# Nanobody design against a Flavobacteriaceae RelE/ParE toxin

The target is a type II toxin-antitoxin system RelE/ParE family toxin from Flavobacteriaceae.

Target sequence: MEYQIQVAKEAEKDLSIAICHYKISGLEREFIEDFLYQISYLKSNPHLFQIRYRNVRKLHFNVFNYSIHYLIKGNIVYILRILSHRQEYLNKPNALKK

Starting nanobody, numbered sequentially along the chain: QVQLQESGGGLVQPGGSLRLSCSASGSNSTFPIMGWYRQALGKQRELVANITKTGYTDYIDSVKGRFTISRDNAKNMVYLQMNSLKPEDTAVYFCNADTFDYRDLENSNEYWGQGTQVTVSS

Computed backbone of the complex, before any changes:
Amino acid sequence: MEYQIQVAKEAEKDLSIAICHYKISGLEREFIEDFLYQISYLKSNPHLFQIRYRNVRKLHFNVFNYSIHYLIKGNIVYILRILSHRQEYLNKPNALKK
Amino acid sequence: QVQLQESGGGLVQPGGSLRLSCSASGSNSTFPIMGWYRQALGKQRELVANITKTGYTDYIDSVKGRFTISRDNAKNMVYLQMNSLKPEDTAVYFCNADTFDYRDLENSNEYWGQGTQVTVSS
Repeated sequence: MEYQIQVAKEAEKDLSIAICHYKISGLEREFIEDFLYQISYLKSNPHLFQIRYRNVRKLHFNVFNYSIHYLIKGNIVYILRILSHRQEYLNKPNALKK
Repeated sequence: QVQLQESGGGLVQPGGSLRLSCSASGSNSTFPIMGWYRQALGKQRELVANITKTGYTDYIDSVKGRFTISRDNAKNMVYLQMNSLKPEDTAVYFCNADTFDYRDLENSNEYWGQGTQVTVSS
């Protein structure tokens, strides 16, 4: 059974920023391919990766130092953010950094 | 039918400034990413600067601090302010617009202008 994917507005913005960045070094195609691979994986296996912070799960890219932050409701996977490791650190509340 | 038209190129002495403009017509939507590329004689075209529709910008290292990309989404315009110009900045500069959509890569396209010559020479 396949899950439906919904990409939040903030995640679409994250993706655009990443593509804009990787166009500078000519790696935007590889970045997009890594993203689409992870999306395909989440359609079938969204429960295998858990980080228990307010029900948000995290799935790392294969090649790039990025992760998809998502949650599952019913048969829908909601893609919340697409962040690099540096962006994850800067966006965490201080209490959670400990 | 998307058409891009550059303007603002010319001949300038080292240390001078130029402002490039690009108008986009034939699209009802704001482009997700727009940018400026350049191609020097005998070299491959390289991205110089780009900008998202929400205002995120990035640049190659050799122009950081000297060049500033900006856009006006309402007018479908993108600009490149080039300061402290050097002979190595001499190239044809091309405007680029990307309709990238991860949900429909088959219909995603890049569009290019005809280019405007920038020459930095004493």

Every structure and effect on binding described here comes from computation, not experiment.

## CDR1, CDR2 and the CDR3 aromatics

The first variant models I33L in CDR1 with Y102W in CDR3, and the pair appears to enhance binding. The binder's I33 touches target I19, C20 and K23, whereas leucine keeps only C20. Tryptophan retains the tyrosine's packing on target V7, L15 and F35 but drops its hydrogen bond to E12, and framework I60 loses contact with target I24. The larger ring may cover the hydrophobic patch better, though neither substitution can be credited alone. This variant becomes the working design.

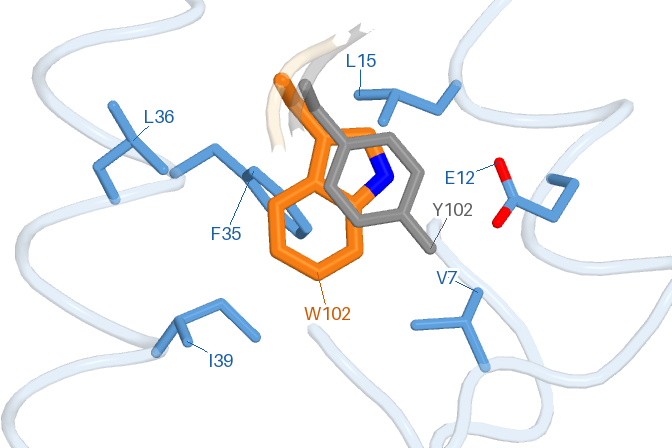
Y102W among target V7, E12, L15, F35 and L36, with the old side chain gray, the new one orange and target residues blue. Here and below, any dashes link polar atoms that lie close in one sampled model; a bond that most other predictions lack is treated as absent in the text.

Once Y56M and W102M are made, the binder is predicted to grip the target far more loosely than the working design does. Y56 in CDR2 lies against target I17 and C20, and W102 against V7, L15 and F35. Flexible methionines may be poor replacements for two flat rings, but the variant has no reliable pose to show which loss matters more.

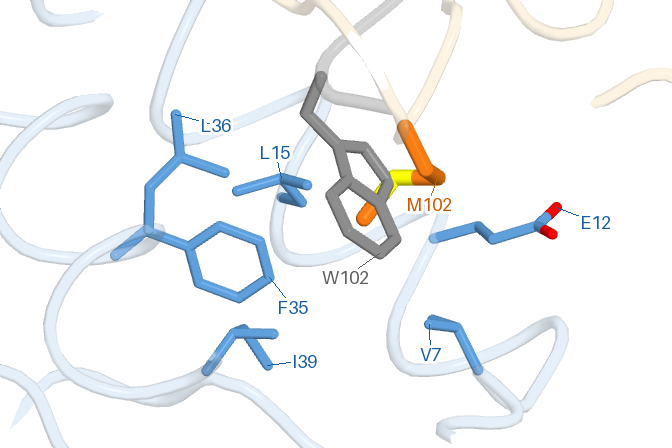
W102M beside target V7, E12, L15, F35 and L36.

When I51V and D58G are introduced into CDR2, predicted binding declines. Position 51 only grazes target C20 with either side chain. The binder's D58 hydrogen-bonds to target H21 and packs against H21 and I24, while glycine merely brushes C20 and I24. Losing the aspartate is the likelier cause, although the two substitutions are not separated.

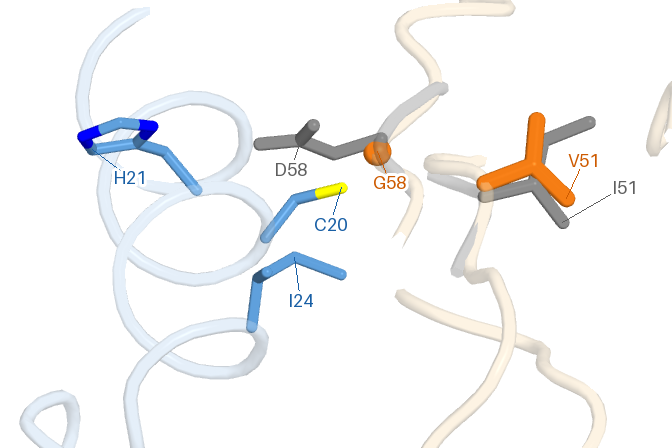
D58G and I51V near target C20, H21 and I24.

The short version for Y56F: likely no change in computed binding. Phenylalanine rests on target I17 and C20 just as tyrosine does, so the hydroxyl seems dispensable. The working design keeps Y56.

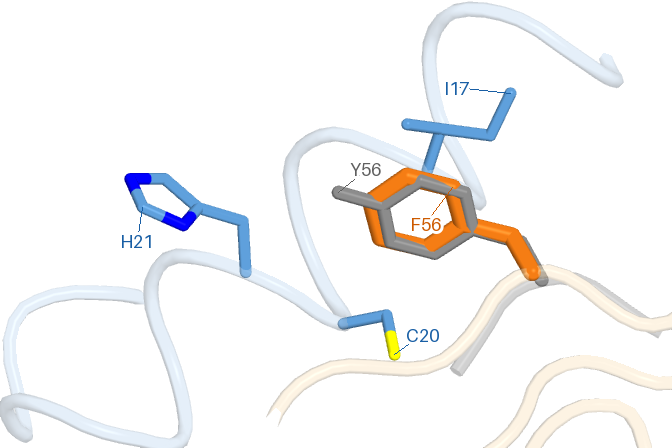
Y56F against target I17, C20 and H21.

Modeled next is D58Q, which appears to impair binding severely. Glutamine still packs on target H21 and I24 and also reaches C20, but the hydrogen bond to H21 is gone, and the binder's N50 stops packing on C20. As with glycine, the loss suggests that a short carboxylate suits this histidine. The longer amide may also disturb its neighbors.

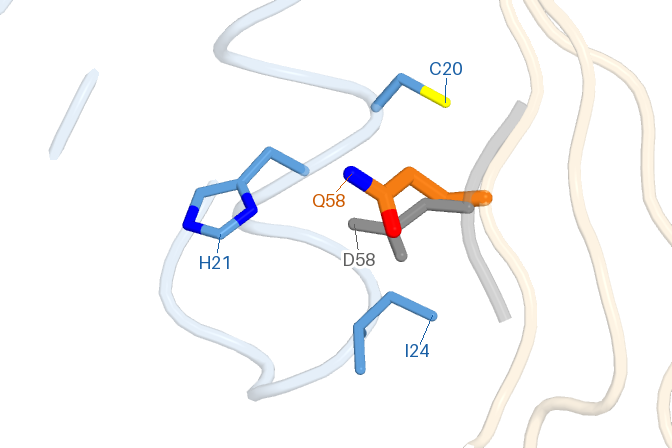
D58Q beside target C20, H21 and I24.

## The CDR3 loop

With F100V in place, the binder is expected to hold the target more tightly. Phenylalanine spans target I19 and I32, and valine touches only I19. Elsewhere, however, the binder's N96 gains a hydrogen bond to target K23, and W102 extends its packing to target E12 and L36. The smaller side chain plausibly lets the loop settle closer, so that its neighbors gain more than position 100 gives up. F100V joins the working design.

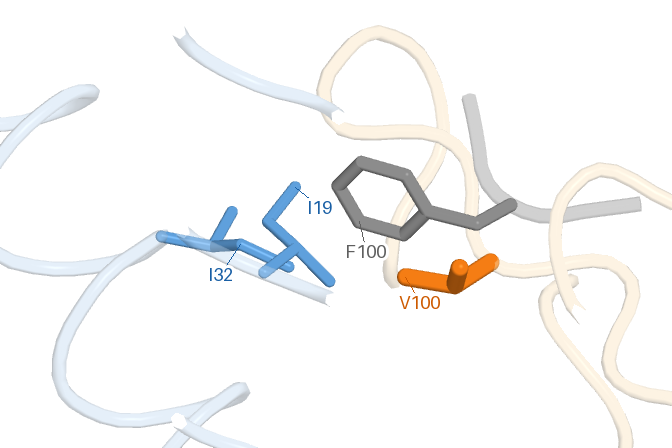
F100V near target I19 and I32.

Introducing R103G makes predicted binding fall sharply. The binder's arginine forms a salt bridge with target E12, and the glycine variant cannot be placed on the target with confidence. Glycine removes the charge pair and may also make the loop around W102 too flexible.

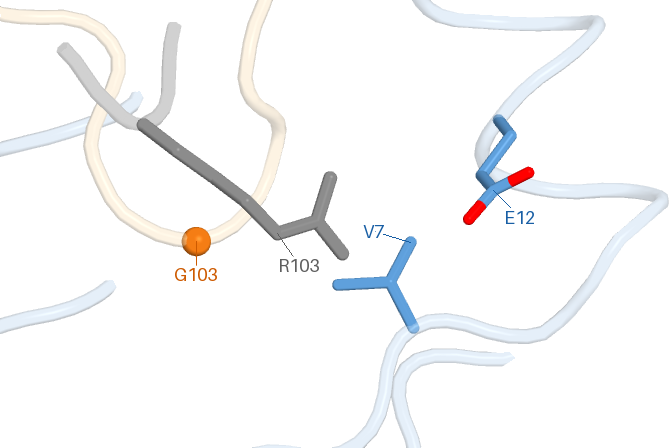
R103G with target V7 and E12.

## CDR2 along the target helix

For I51L, the prediction in brief is little or no change in binding. Leucine, like isoleucine, makes only glancing contact with target C20, so this swap has little to gain or lose. I51 stays.

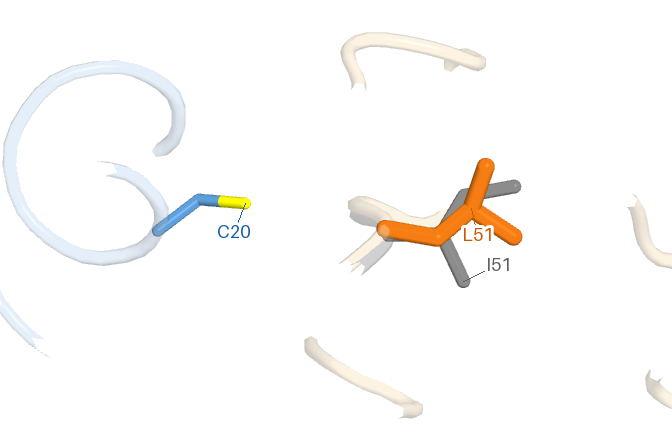
I51L near target C20.

The model of T52D suggests that binding is essentially unaffected. Threonine packs on target S16 and C20, while aspartate hydrogen-bonds to S16 and keeps C20. The binder's Y56 picks up target H21, and W102 loses target L36. These shifts may cancel, or the new bond may only repay the cost of drawing a charge out of water. The working design retains T52.

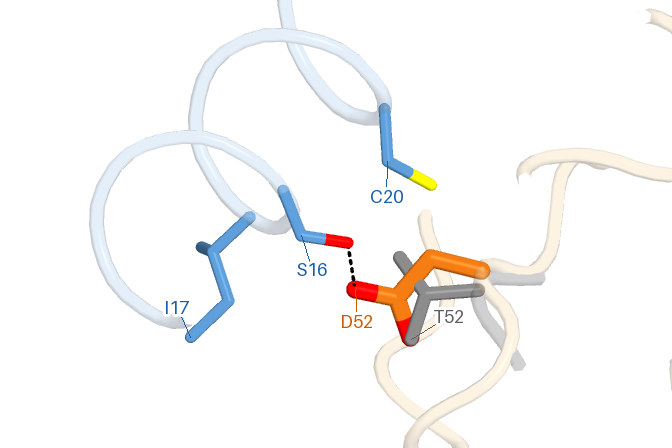
T52D beside target S16, I17 and C20.

Once N50F is made, the predicted grip on the target is much weaker. Asparagine packs on target C20 and hydrogen-bonds to its backbone. Phenylalanine cannot make that bond and lies against target K23 instead. The binder's L33 also meets K23, while N96 loses its hydrogen bond to it. The ring seems to sacrifice a well-placed polar contact and upset the arrangement around the lysine.

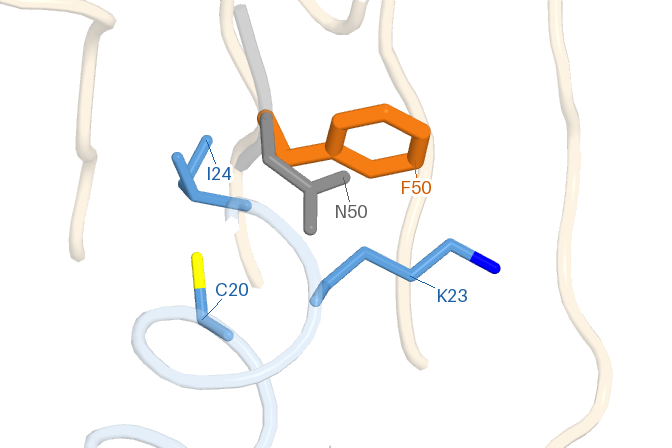
N50F among target C20, K23 and I24.

## Binder positions 33, 102 and 103

When L33I and W102Y restore the starting residues at those positions, modeled binding declines. Isoleucine regains target I19 and K23, and framework I60 returns to target I24. In the working design, W102 covers target V7, E12, L15, F35 and L36 and hydrogen-bonds to E12, but tyrosine keeps only L15 and F35. The binder's N96 also loses its bond to target K23, and V100 leaves target I19. This supports keeping L33 and W102 together, again without separating their effects.

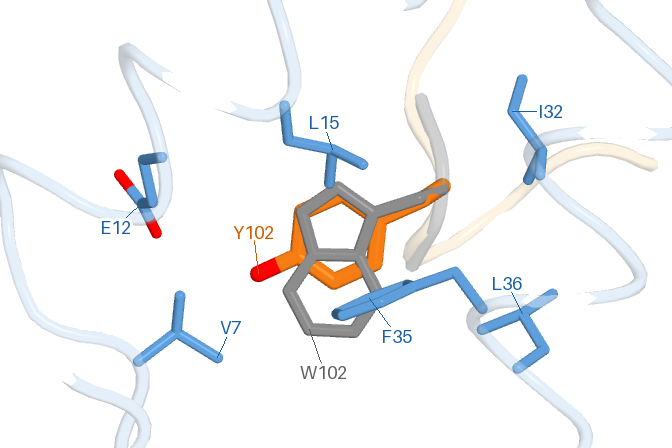
W102Y among target V7, E12, L15, F35 and L36.

The short version for R103L: likely worse binding in the model. Leucine makes no consistent contact with the target, so nothing replaces the salt bridge to target E12. The binder's W102 loses its hydrogen bond to E12 as well, which suggests that arginine helps align the loop with this glutamate.

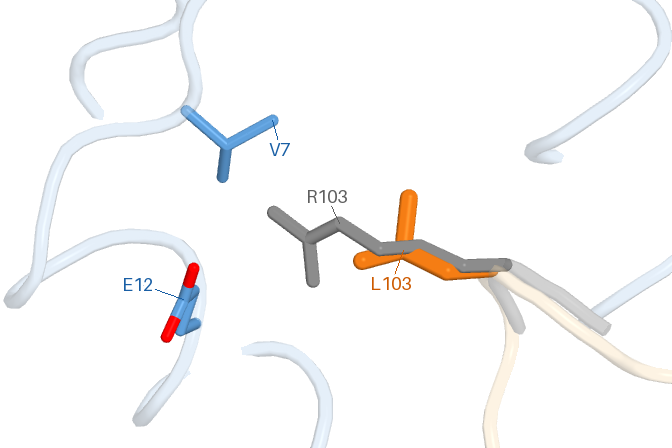
R103L with target V7 and E12.

Modeled on its own, W102V appears to impair binding. Valine touches target E12 and L15 but gives up V7, F35, L36 and the hydrogen bond. The loop's contacts shift: binder L105 leaves target R29 and gains F35, binder E106 meets target L36, and N96 loses its bond to target K23. These replacements apparently do not match one broad ring covering the patch.

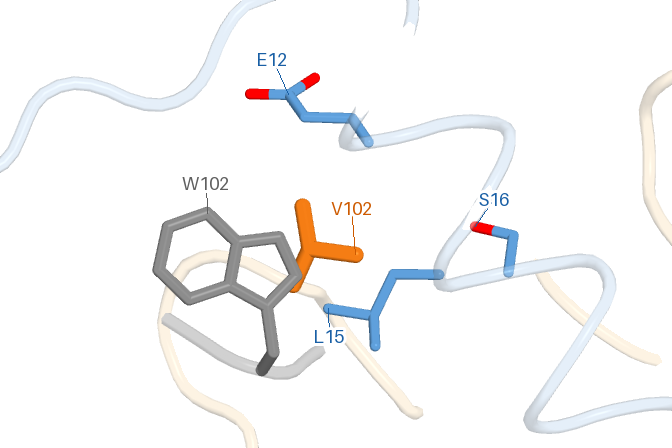
W102V near target E12, L15 and S16, with the previous binder laid onto the new pose.

After R103D, the binder is expected to grip the target more loosely. Aspartate finds no stable partner and carries the same charge as target E12. The binder's W102 loses its hydrogen bond to E12 and its packing on target L36, and V100 slips off target I19. Since neutral leucine also fares worse, the missing salt bridge is a simpler explanation than repulsion alone.

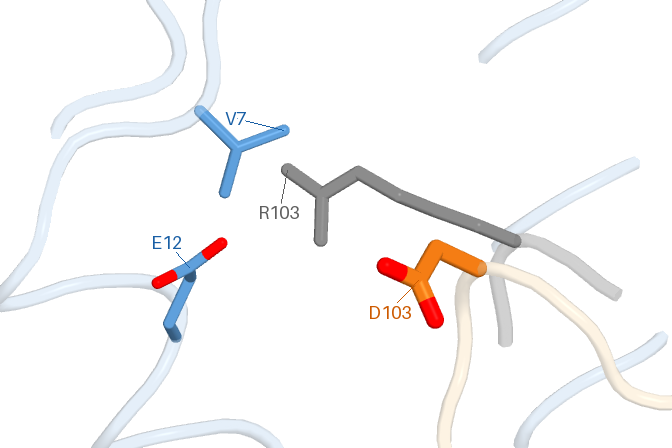
R103D with target V7 and E12.

## Y56 with changes in CDR2 and CDR3

When Y56S and R103S are introduced together, predicted binding drops steeply. No dependable pose emerges. Serine is too small to reproduce the ring's packing on target I17 and C20, and it cannot form the salt bridge to target E12. Other replacements of R103 are unfavorable by themselves, so the share due to Y56S is unknown.

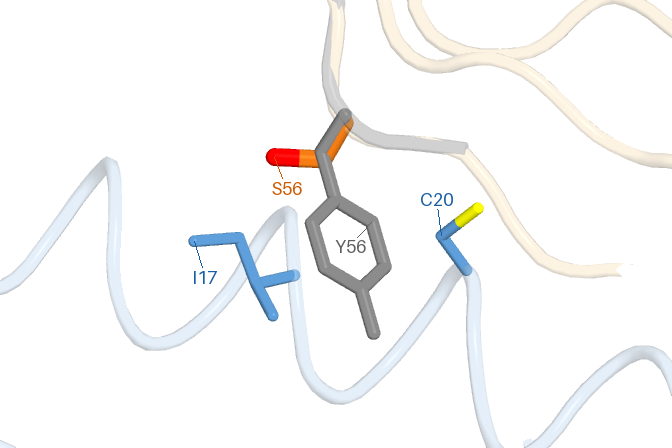
Y56S near target I17 and C20, with the variant laid onto the earlier design's pose.

For T52R with Y56S, the forecast is much worse binding. Here too the pose is uncertain. A long arginine may not fit where threonine meets target S16 and C20, and serine removes the adjacent ring from target I17 and C20. Either or both could be responsible.

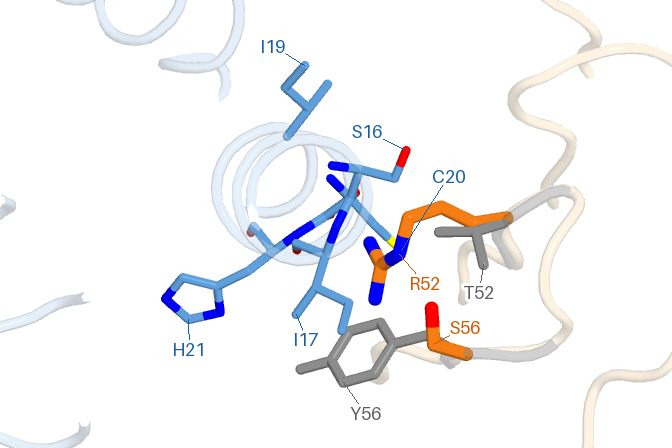
T52R and Y56S along target S16, I17, I19, C20 and H21, with the variant laid onto the earlier design's pose.

## The resulting interface

The best design carries I33L, F100V and Y102W. It has a confidently modeled interface and is predicted to bind far better than the starting nanobody.

Its sequence: QVQLQESGGGLVQPGGSLRLSCSASGSNSTFPLMGWYRQALGKQRELVANITKTGYTDYIDSVKGRFTISRDNAKNMVYLQMNSLKPEDTAVYFCNADTVDWRDLENSNEYWGQGTQVTVSS

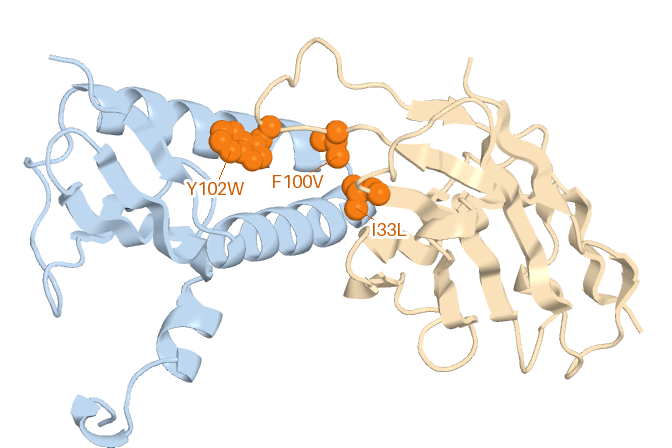
The whole final complex, with the target pale blue, the binder pale orange and side chains that differ from the start as orange spheres.

In CDR3, the predictions favor tryptophan at 102, spread across target V7, L15, F35 and L36, and arginine at 103, paired with target E12. They prefer a compact valine to phenylalanine at 100, against target I19. Binder N96, D98 and E110 give target K23 a hydrogen bond and two salt bridges, though none is varied here. Leucine at 33 is supported only in combination with W102.

In CDR2, the predictions favor short polar side chains: asparagine at 50 for the backbone of target C20, and aspartate at 58 for target H21. Tyrosine and phenylalanine serve equally at 56, against target I17 and C20, while smaller residues there appear only in unfavorable pairs. Position 51 tolerates leucine and position 52 aspartate, with no predicted gain. The changes to avoid are a bulky ring at 50, replacing D58, shrinking W102 and removing the positive charge at 103.